The target was a helix-turn-helix transcriptional regulator from Clostridium, possibly a single domain of the full protein. Its site was a mostly helical surface, where a stretch of hydrophobic side chains lay alongside acidic ones.

Target sequence: MLLGEKLLDLRKKEGLSQEDVADKLGVSRQTVSKWETGQTVPELAKVKLLSQLYNISYDYLIVEVILVEMLQALK

Starting nanobody (VHH) sequence: EVQLVESGGGLVQPGRSLTLSCAASGFTISTWVMGWYRQAPGKQRELVAAIFGDVIRYADSVKGRFTISRDNAKNSIYLQMNSLRPEDTALYYCAAYDLRTFKFYWGQGTQVTVSS

This is the structural model for those sequences.
Amino acid sequence: MLLGEKLLDLRKKEGLSQEDVADKLGVSRQTVSKWETGQTVPELAKVKLLSQLYNISYDYLIVEVILVEMLQALK
Amino acid sequence: EVQLVESGGGLVQPGRSLTLSCAASGFTISTWVMGWYRQAPGKQRELVAAIFGDVIRYADSVKGRFTISRDNAKNSIYLQMNSLRPEDTALYYCAAYDLRTFKFYWGQGTQVTVSS
Repeated sequence: MLLGEKLLDLRKKEGLSQEDVADKLGVSRQTVSKWETGQTVPELAKVKLLSQLYNISYDYLIVEVILVEMLQALK
Repeated sequence: EVQLVESGGGLVQPGRSLTLSCAASGFTISTWVMGWYRQAPGKQRELVAAIFGDVIRYADSVKGRFTISRDNAKNSIYLQMNSLRPEDTALYYCAAYDLRTFKFYWGQGTQVTVSS
């Protein structure tokens, strides 16, 4: 499952709108949408906030983000 | 300062096993994201396995056959590769990611060749 799809599933599991997540993280709704469609990757600073908001392991989410950044750096 | 040294590669027949080792120096592996990547000729480098804290991630193509492990006392990670197939033939790299500086470090790689 792609990182963006995982973020979308996690948000829906928590019953939050993209605007709810954006407000809590201090980003735009468009930023959240871009994360969930895979257009951009969350900054590492936002990963901790996402893990707290979605009640998931920080280590799990960090690994997912780092793997995407690795693939982008190799290009 | 930061160094990653892979070993354990070689030529083996299909169905056999190999264990790769990566000895790290210049940092403590327990606080970094560690992993194994591979690159076959004409292909992009791809994830094989990653470990961070208690989280392990495998590529789908190696699940059930490969096992990553970590020995903090030896500052090393390992890749146990079972049921090897010709498509596992590649140059295997140890990689480390520093969460503080956002920098990747790579070893020189160890060659694994699976052929009859």

All structures and binding outcomes came from computational prediction, not measurement. Residues were numbered sequentially along each chain, without an antibody numbering scheme.

In the starting binder, F52 and V55 of CDR2 lay against target D59 and V63, while R57 formed a salt bridge with target E64. V33 of CDR1 joined Y97, L99 and F104 of CDR3 around target I66, and binder F102 met target L44. Framework residues Y37, R45, L47 and W106 covered target L67, M70 and L74. Each variant was built on, and compared with, the current lead, initially this design.

The CDR2 edit R57N was predicted to impair binding. Arginine had paired with target E64 and rested on L67. Loss of that charge pairing was a plausible cause, but the variant could not be placed reliably on the target.

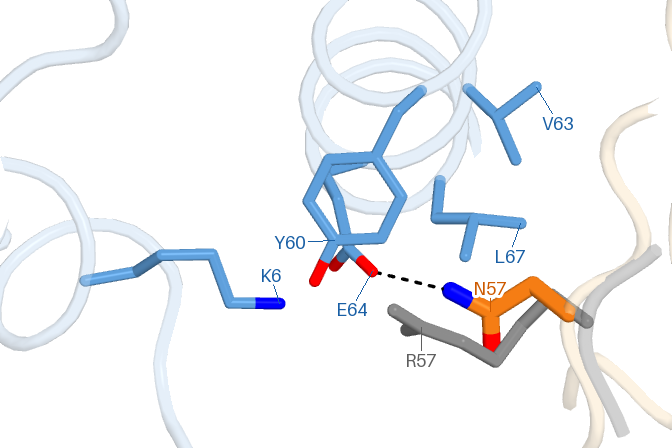
R57N near target E64 and L67, with the old side chain gray, the new one orange and target residues blue. Throughout, dashed lines are the polar contacts of just the one model drawn; the discussion ignores those that don't recur across predictions.

F102E, in CDR3, gave a far better predicted binder and became the current lead. Glutamate touched target L44 as phenylalanine had, and binder Y97 now reached L44 too. The position may suit a charged side chain, although these contacts hardly explained so large a gain.

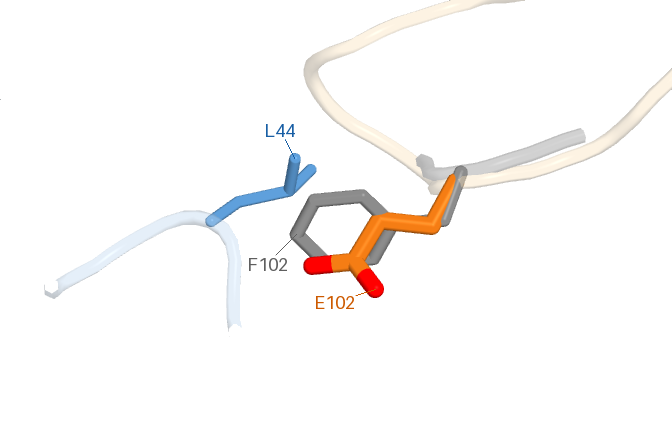
F102E beside target L44.

L99T/E102T was predicted to impair binding severely. Binder L99 had nestled against target I62 and I66, which the shorter threonine only grazed, whereas T102 still met target L44. Lost hydrophobic packing probably contributed, though the charge at 102 was removed at the same time.

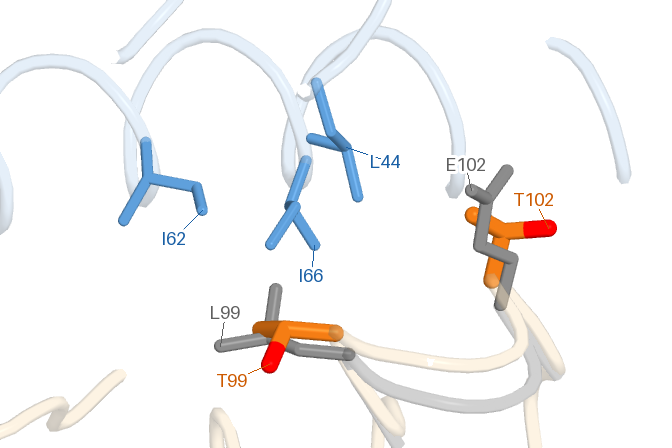
L99T/E102T with target L44, I62 and I66.

With G53R/F104A, predicted binding improved, and both edits were carried forward. In CDR2, glycine had scarcely reached target D59, whereas arginine formed a salt bridge to it. In CDR3, alanine kept target M70 but gave up I66 and E69, while binder Y37 gained target L71 and binder Y97 gained M70. The salt bridge was an appealing explanation, but neither edit was tested alone.

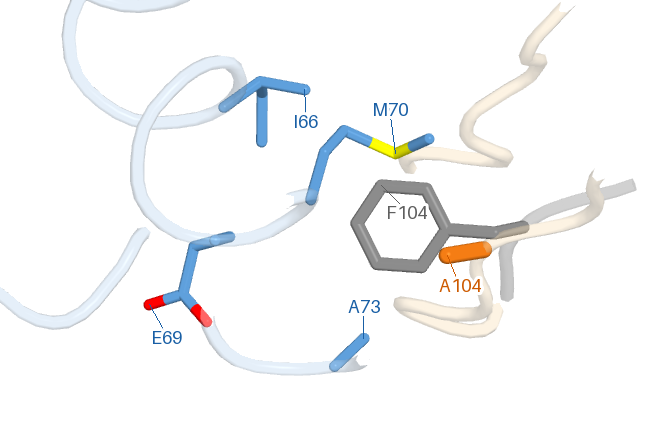
F104A with target I66, E69, M70 and A73.

Y97F/E102L made a poorer predicted binder than the current lead. Phenylalanine retained target I66 and M70 and added E69, and leucine stayed on target L44. Since packing survived, the cost may have come from removing the tyrosine hydroxyl, the glutamate charge or both.

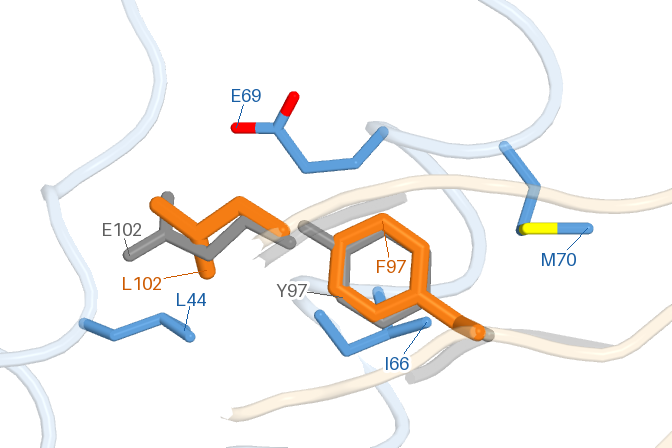
Y97F/E102L with target L44, I66, E69 and M70.

Y97F/L99F was also predicted to impair binding. Binder F97 added target L44, F99 kept target I62 and I66, and binder A50 gained target L67. The contacts did not account for the decline, a reminder that touching more residues need not mean a better fit.

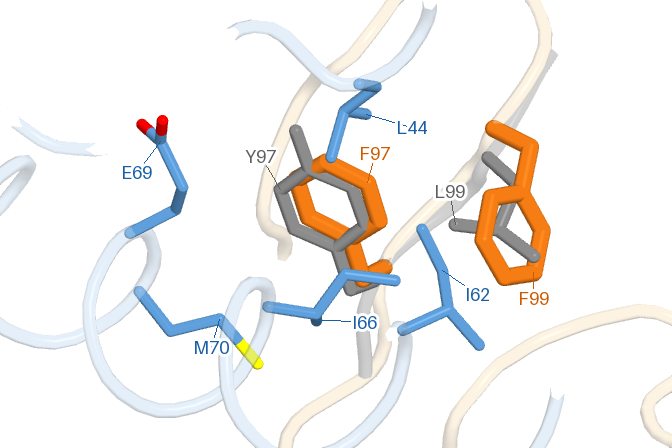
Y97F/L99F with target L44, I62, I66 and M70.

The CDR2 pair F52V/R57D yielded a far poorer predicted binder. Valine kept target D59 but lost I62 and V63, which the ring had covered. Aspartate touched target V63, yet left L67 and replaced the salt bridge to E64 with a close approach of negative charges. Repulsion and lost packing probably outweighed any relief from removing arginine near the positive target K6.

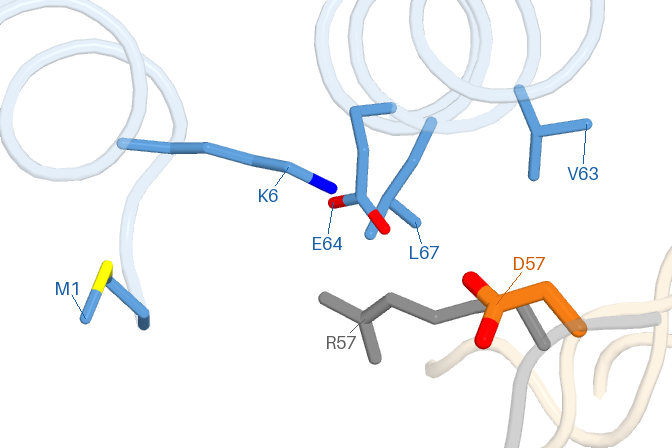
R57D with target K6, V63, E64 and L67.

F52P was predicted to impair binding greatly. Proline held on to target V63 but lost D59 and I62, and binder V55 came away from target D59 and V63. Beyond removing an aromatic surface, proline may have distorted CDR2 by constraining its backbone.

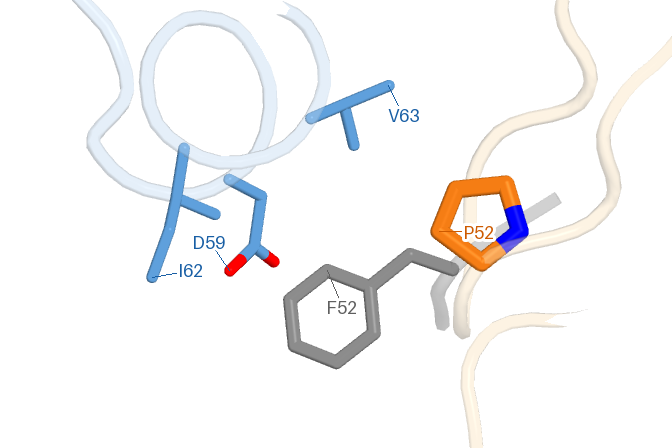
F52P with target D59, I62 and V63.

F52L/R53K produced a poorer predicted binder. Leucine touched the same target residues as phenylalanine, and lysine preserved the salt bridge to target D59 while also lying against it. The contacts offered no clear cause, although the flat ring or arginine's broad guanidinium group may have fitted more closely.

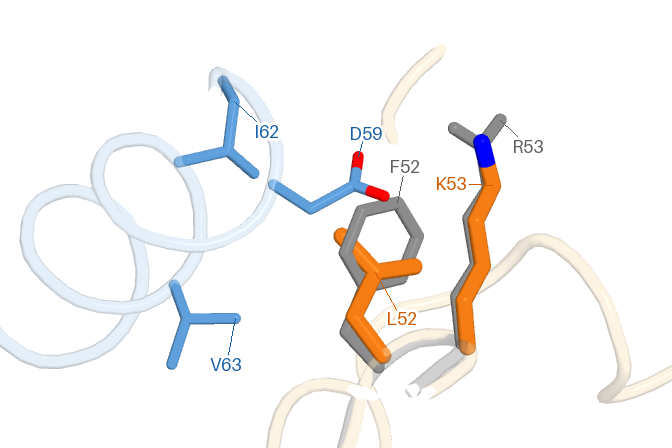
F52L/R53K with target D59, I62 and V63.

Predicted binding was impaired by V33F/E102I. In CDR1, phenylalanine extended beyond target I66 to L67 and M70, while isoleucine in CDR3 remained on target L44. Binder R57 also ceased to lie near target K6. These changes looked benign, leaving crowding at 33 or loss of the charge at 102 as possible causes.

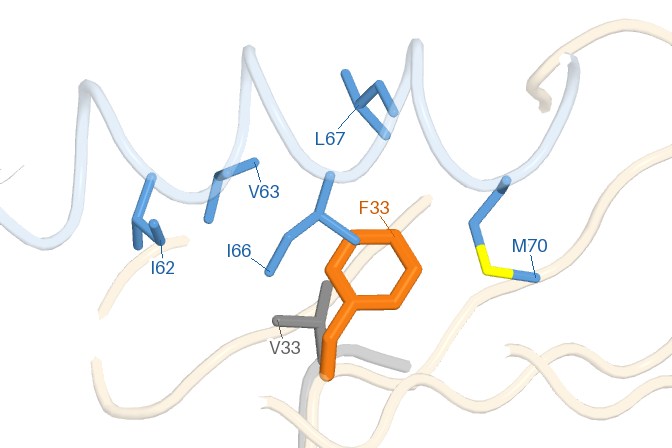
V33F with target I66, L67 and M70.

F52L/Y97W was a far poorer predicted binder. Leucine again retained target D59, I62 and V63, and tryptophan added target L44 to I66 and M70. Binder A95 gained M70, but binder L99 lost I62, suggesting that the bulky indole might have disturbed CDR3. Its effect could not be separated from that of F52L.

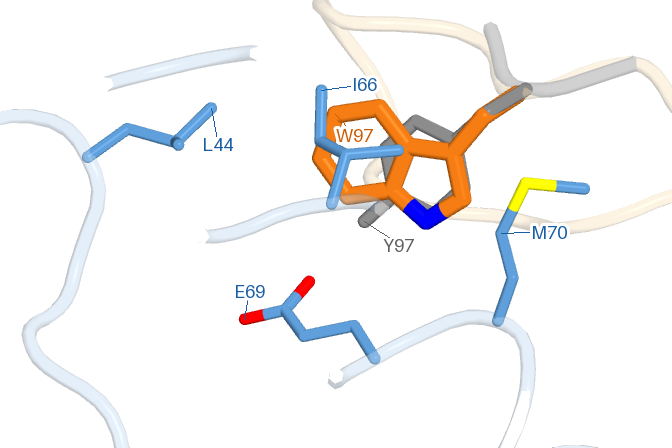
Y97W with target L44, I66, E69 and M70.

V55A/A104P was predicted to improve binding, and this variant became the current lead. Alanine kept target D59 but released Y60 and V63. Binder R57 took up V63 as F52 left it, and binder R53 settled against D59. In CDR3, proline reached target A73 as well as M70. Repacking of CDR2, a stiffer CDR3 or the added contact could each have helped.

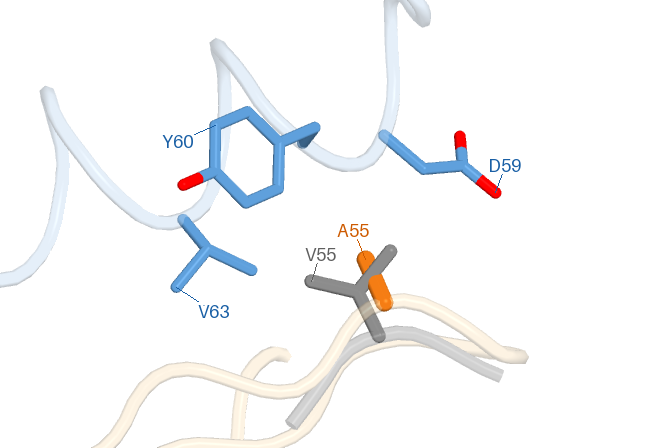
V55A with target D59, Y60 and V63.

On this background, R57N again gave a poorer predicted binder. Asparagine stayed on target L67, lost V63 and made a hydrogen bond to E64 in place of the salt bridge. A short, neutral donor apparently could not match arginine's charge and reach.

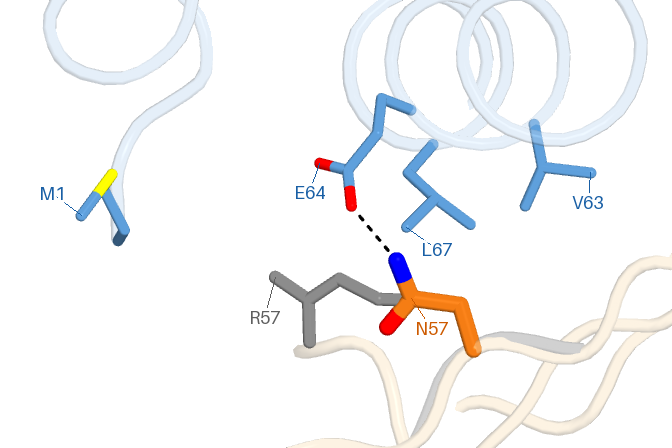
R57N with target V63, E64 and L67.

R53A/R57Y was predicted to impair binding sharply. Alanine made only glancing contact with target D59, and tyrosine lay against target E64 and L67 with no charge to offer. Binder P104 also lost target A73. New framework contacts with target L67 and L71, including a hydrogen bond from binder Y37 to the L67 backbone, seemingly could not offset the missing salt bridges.

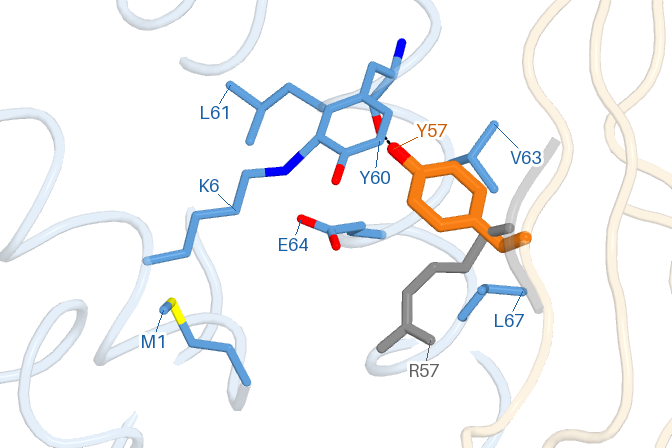
R57Y with target V63, E64 and L67.

Y97R resulted in a far poorer predicted binder. Arginine kept target I66 and M70 and even formed a salt bridge with E69, but binder R57 lost target L67 and binder E102 lost target L44. A flexible, charged chain was probably a poor substitute for a ring on this hydrophobic patch.

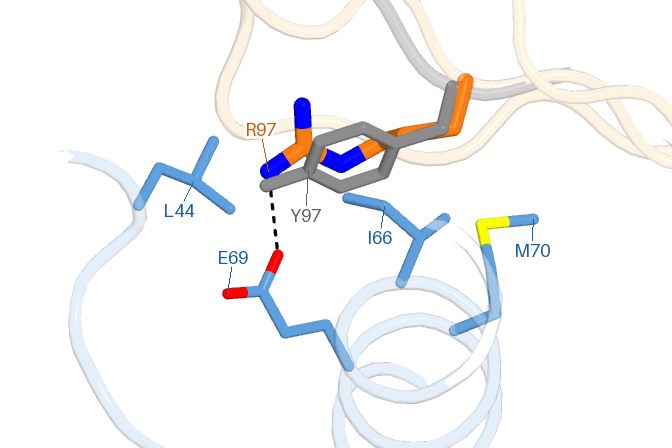
Y97R with target L44, I66, E69 and M70.

Combining edits as F52Y/R57N impaired predicted binding. Tyrosine matched phenylalanine's contacts with target D59 and I62, while asparagine again lost target V63 and exchanged the E64 salt bridge for a hydrogen bond. Because R57N alone had been unfavorable, the effect of F52Y remained unclear.

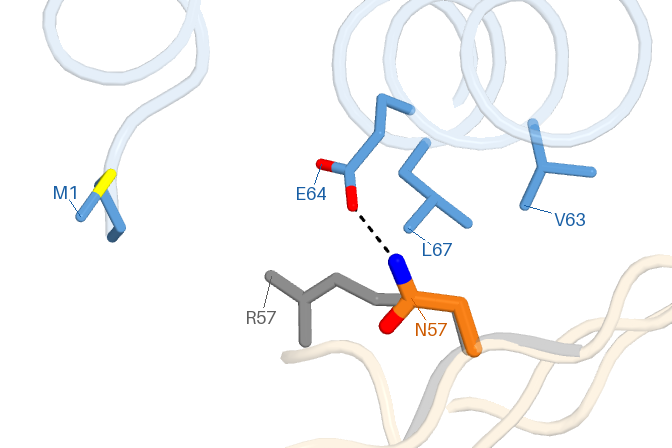
R57N beside target V63, E64 and L67.

A55L/Y97L was predicted to impair binding heavily. Binder A55 had touched target D59, and Y97 had covered target I66 and M70, but the new complex was too uncertain to interpret. Added bulk in CDR2 and loss of the CDR3 ring were both possible causes.

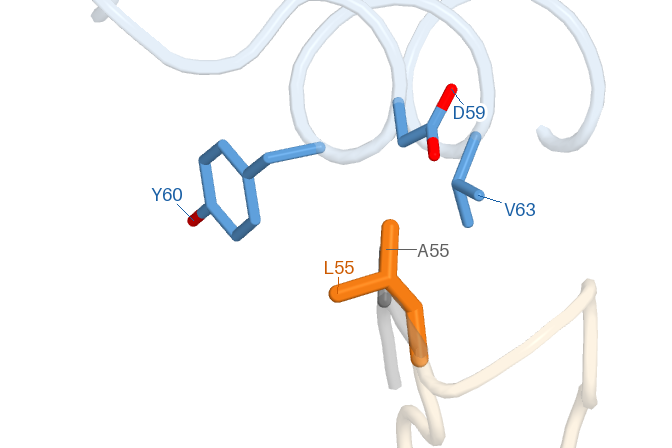
A55L with target D59, Y60 and V63.

The best design overall carried G53R/V55A/F102E/F104P. It was a far better predicted binder than the start, and its interface was modelled with confidence.

Final sequence: EVQLVESGGGLVQPGRSLTLSCAASGFTISTWVMGWYRQAPGKQRELVAAIFRDAIRYADSVKGRFTISRDNAKNSIYLQMNSLRPEDTALYYCAAYDLRTEKPYWGQGTQVTVSS

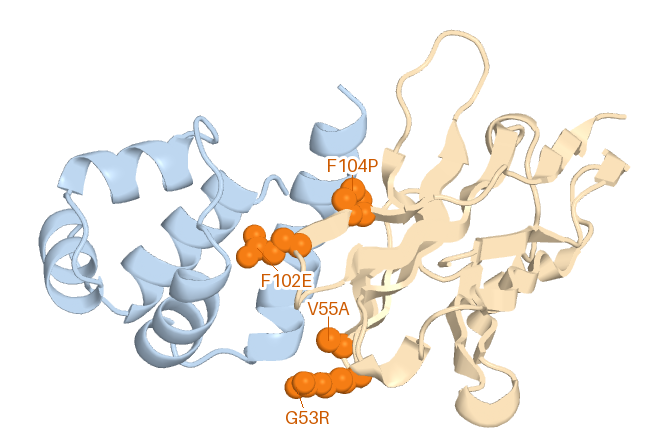
The final complex, with the target pale blue, the binder pale orange and the G53R/V55A/F102E/F104P side chains as orange spheres.

Against this target, the predictions favored a binder that covered the hydrophobic helical surface and met the acids beside CDR2 with positive charge. That meant arginines at binder 53 and 57 for target D59 and E64, phenylalanine at 52 against target D59 and I62, and tyrosine at 97 with leucine at 99 around target I66. The unedited framework covered target L67, M70, L71 and L74. Glutamate was preferred at binder 102, for reasons the contacts left open, while alanine at 55 and proline at 104 were supported only as a pair.

The predictions argued most directly against asparagine at binder 57, proline at 52, arginine at 97 and phenylalanine at 102. Combined edits also cautioned against an acid facing target E64, smaller side chains at binder 52 or 99, and extra bulk at 33, 97 or 99, even where that bulk added contacts.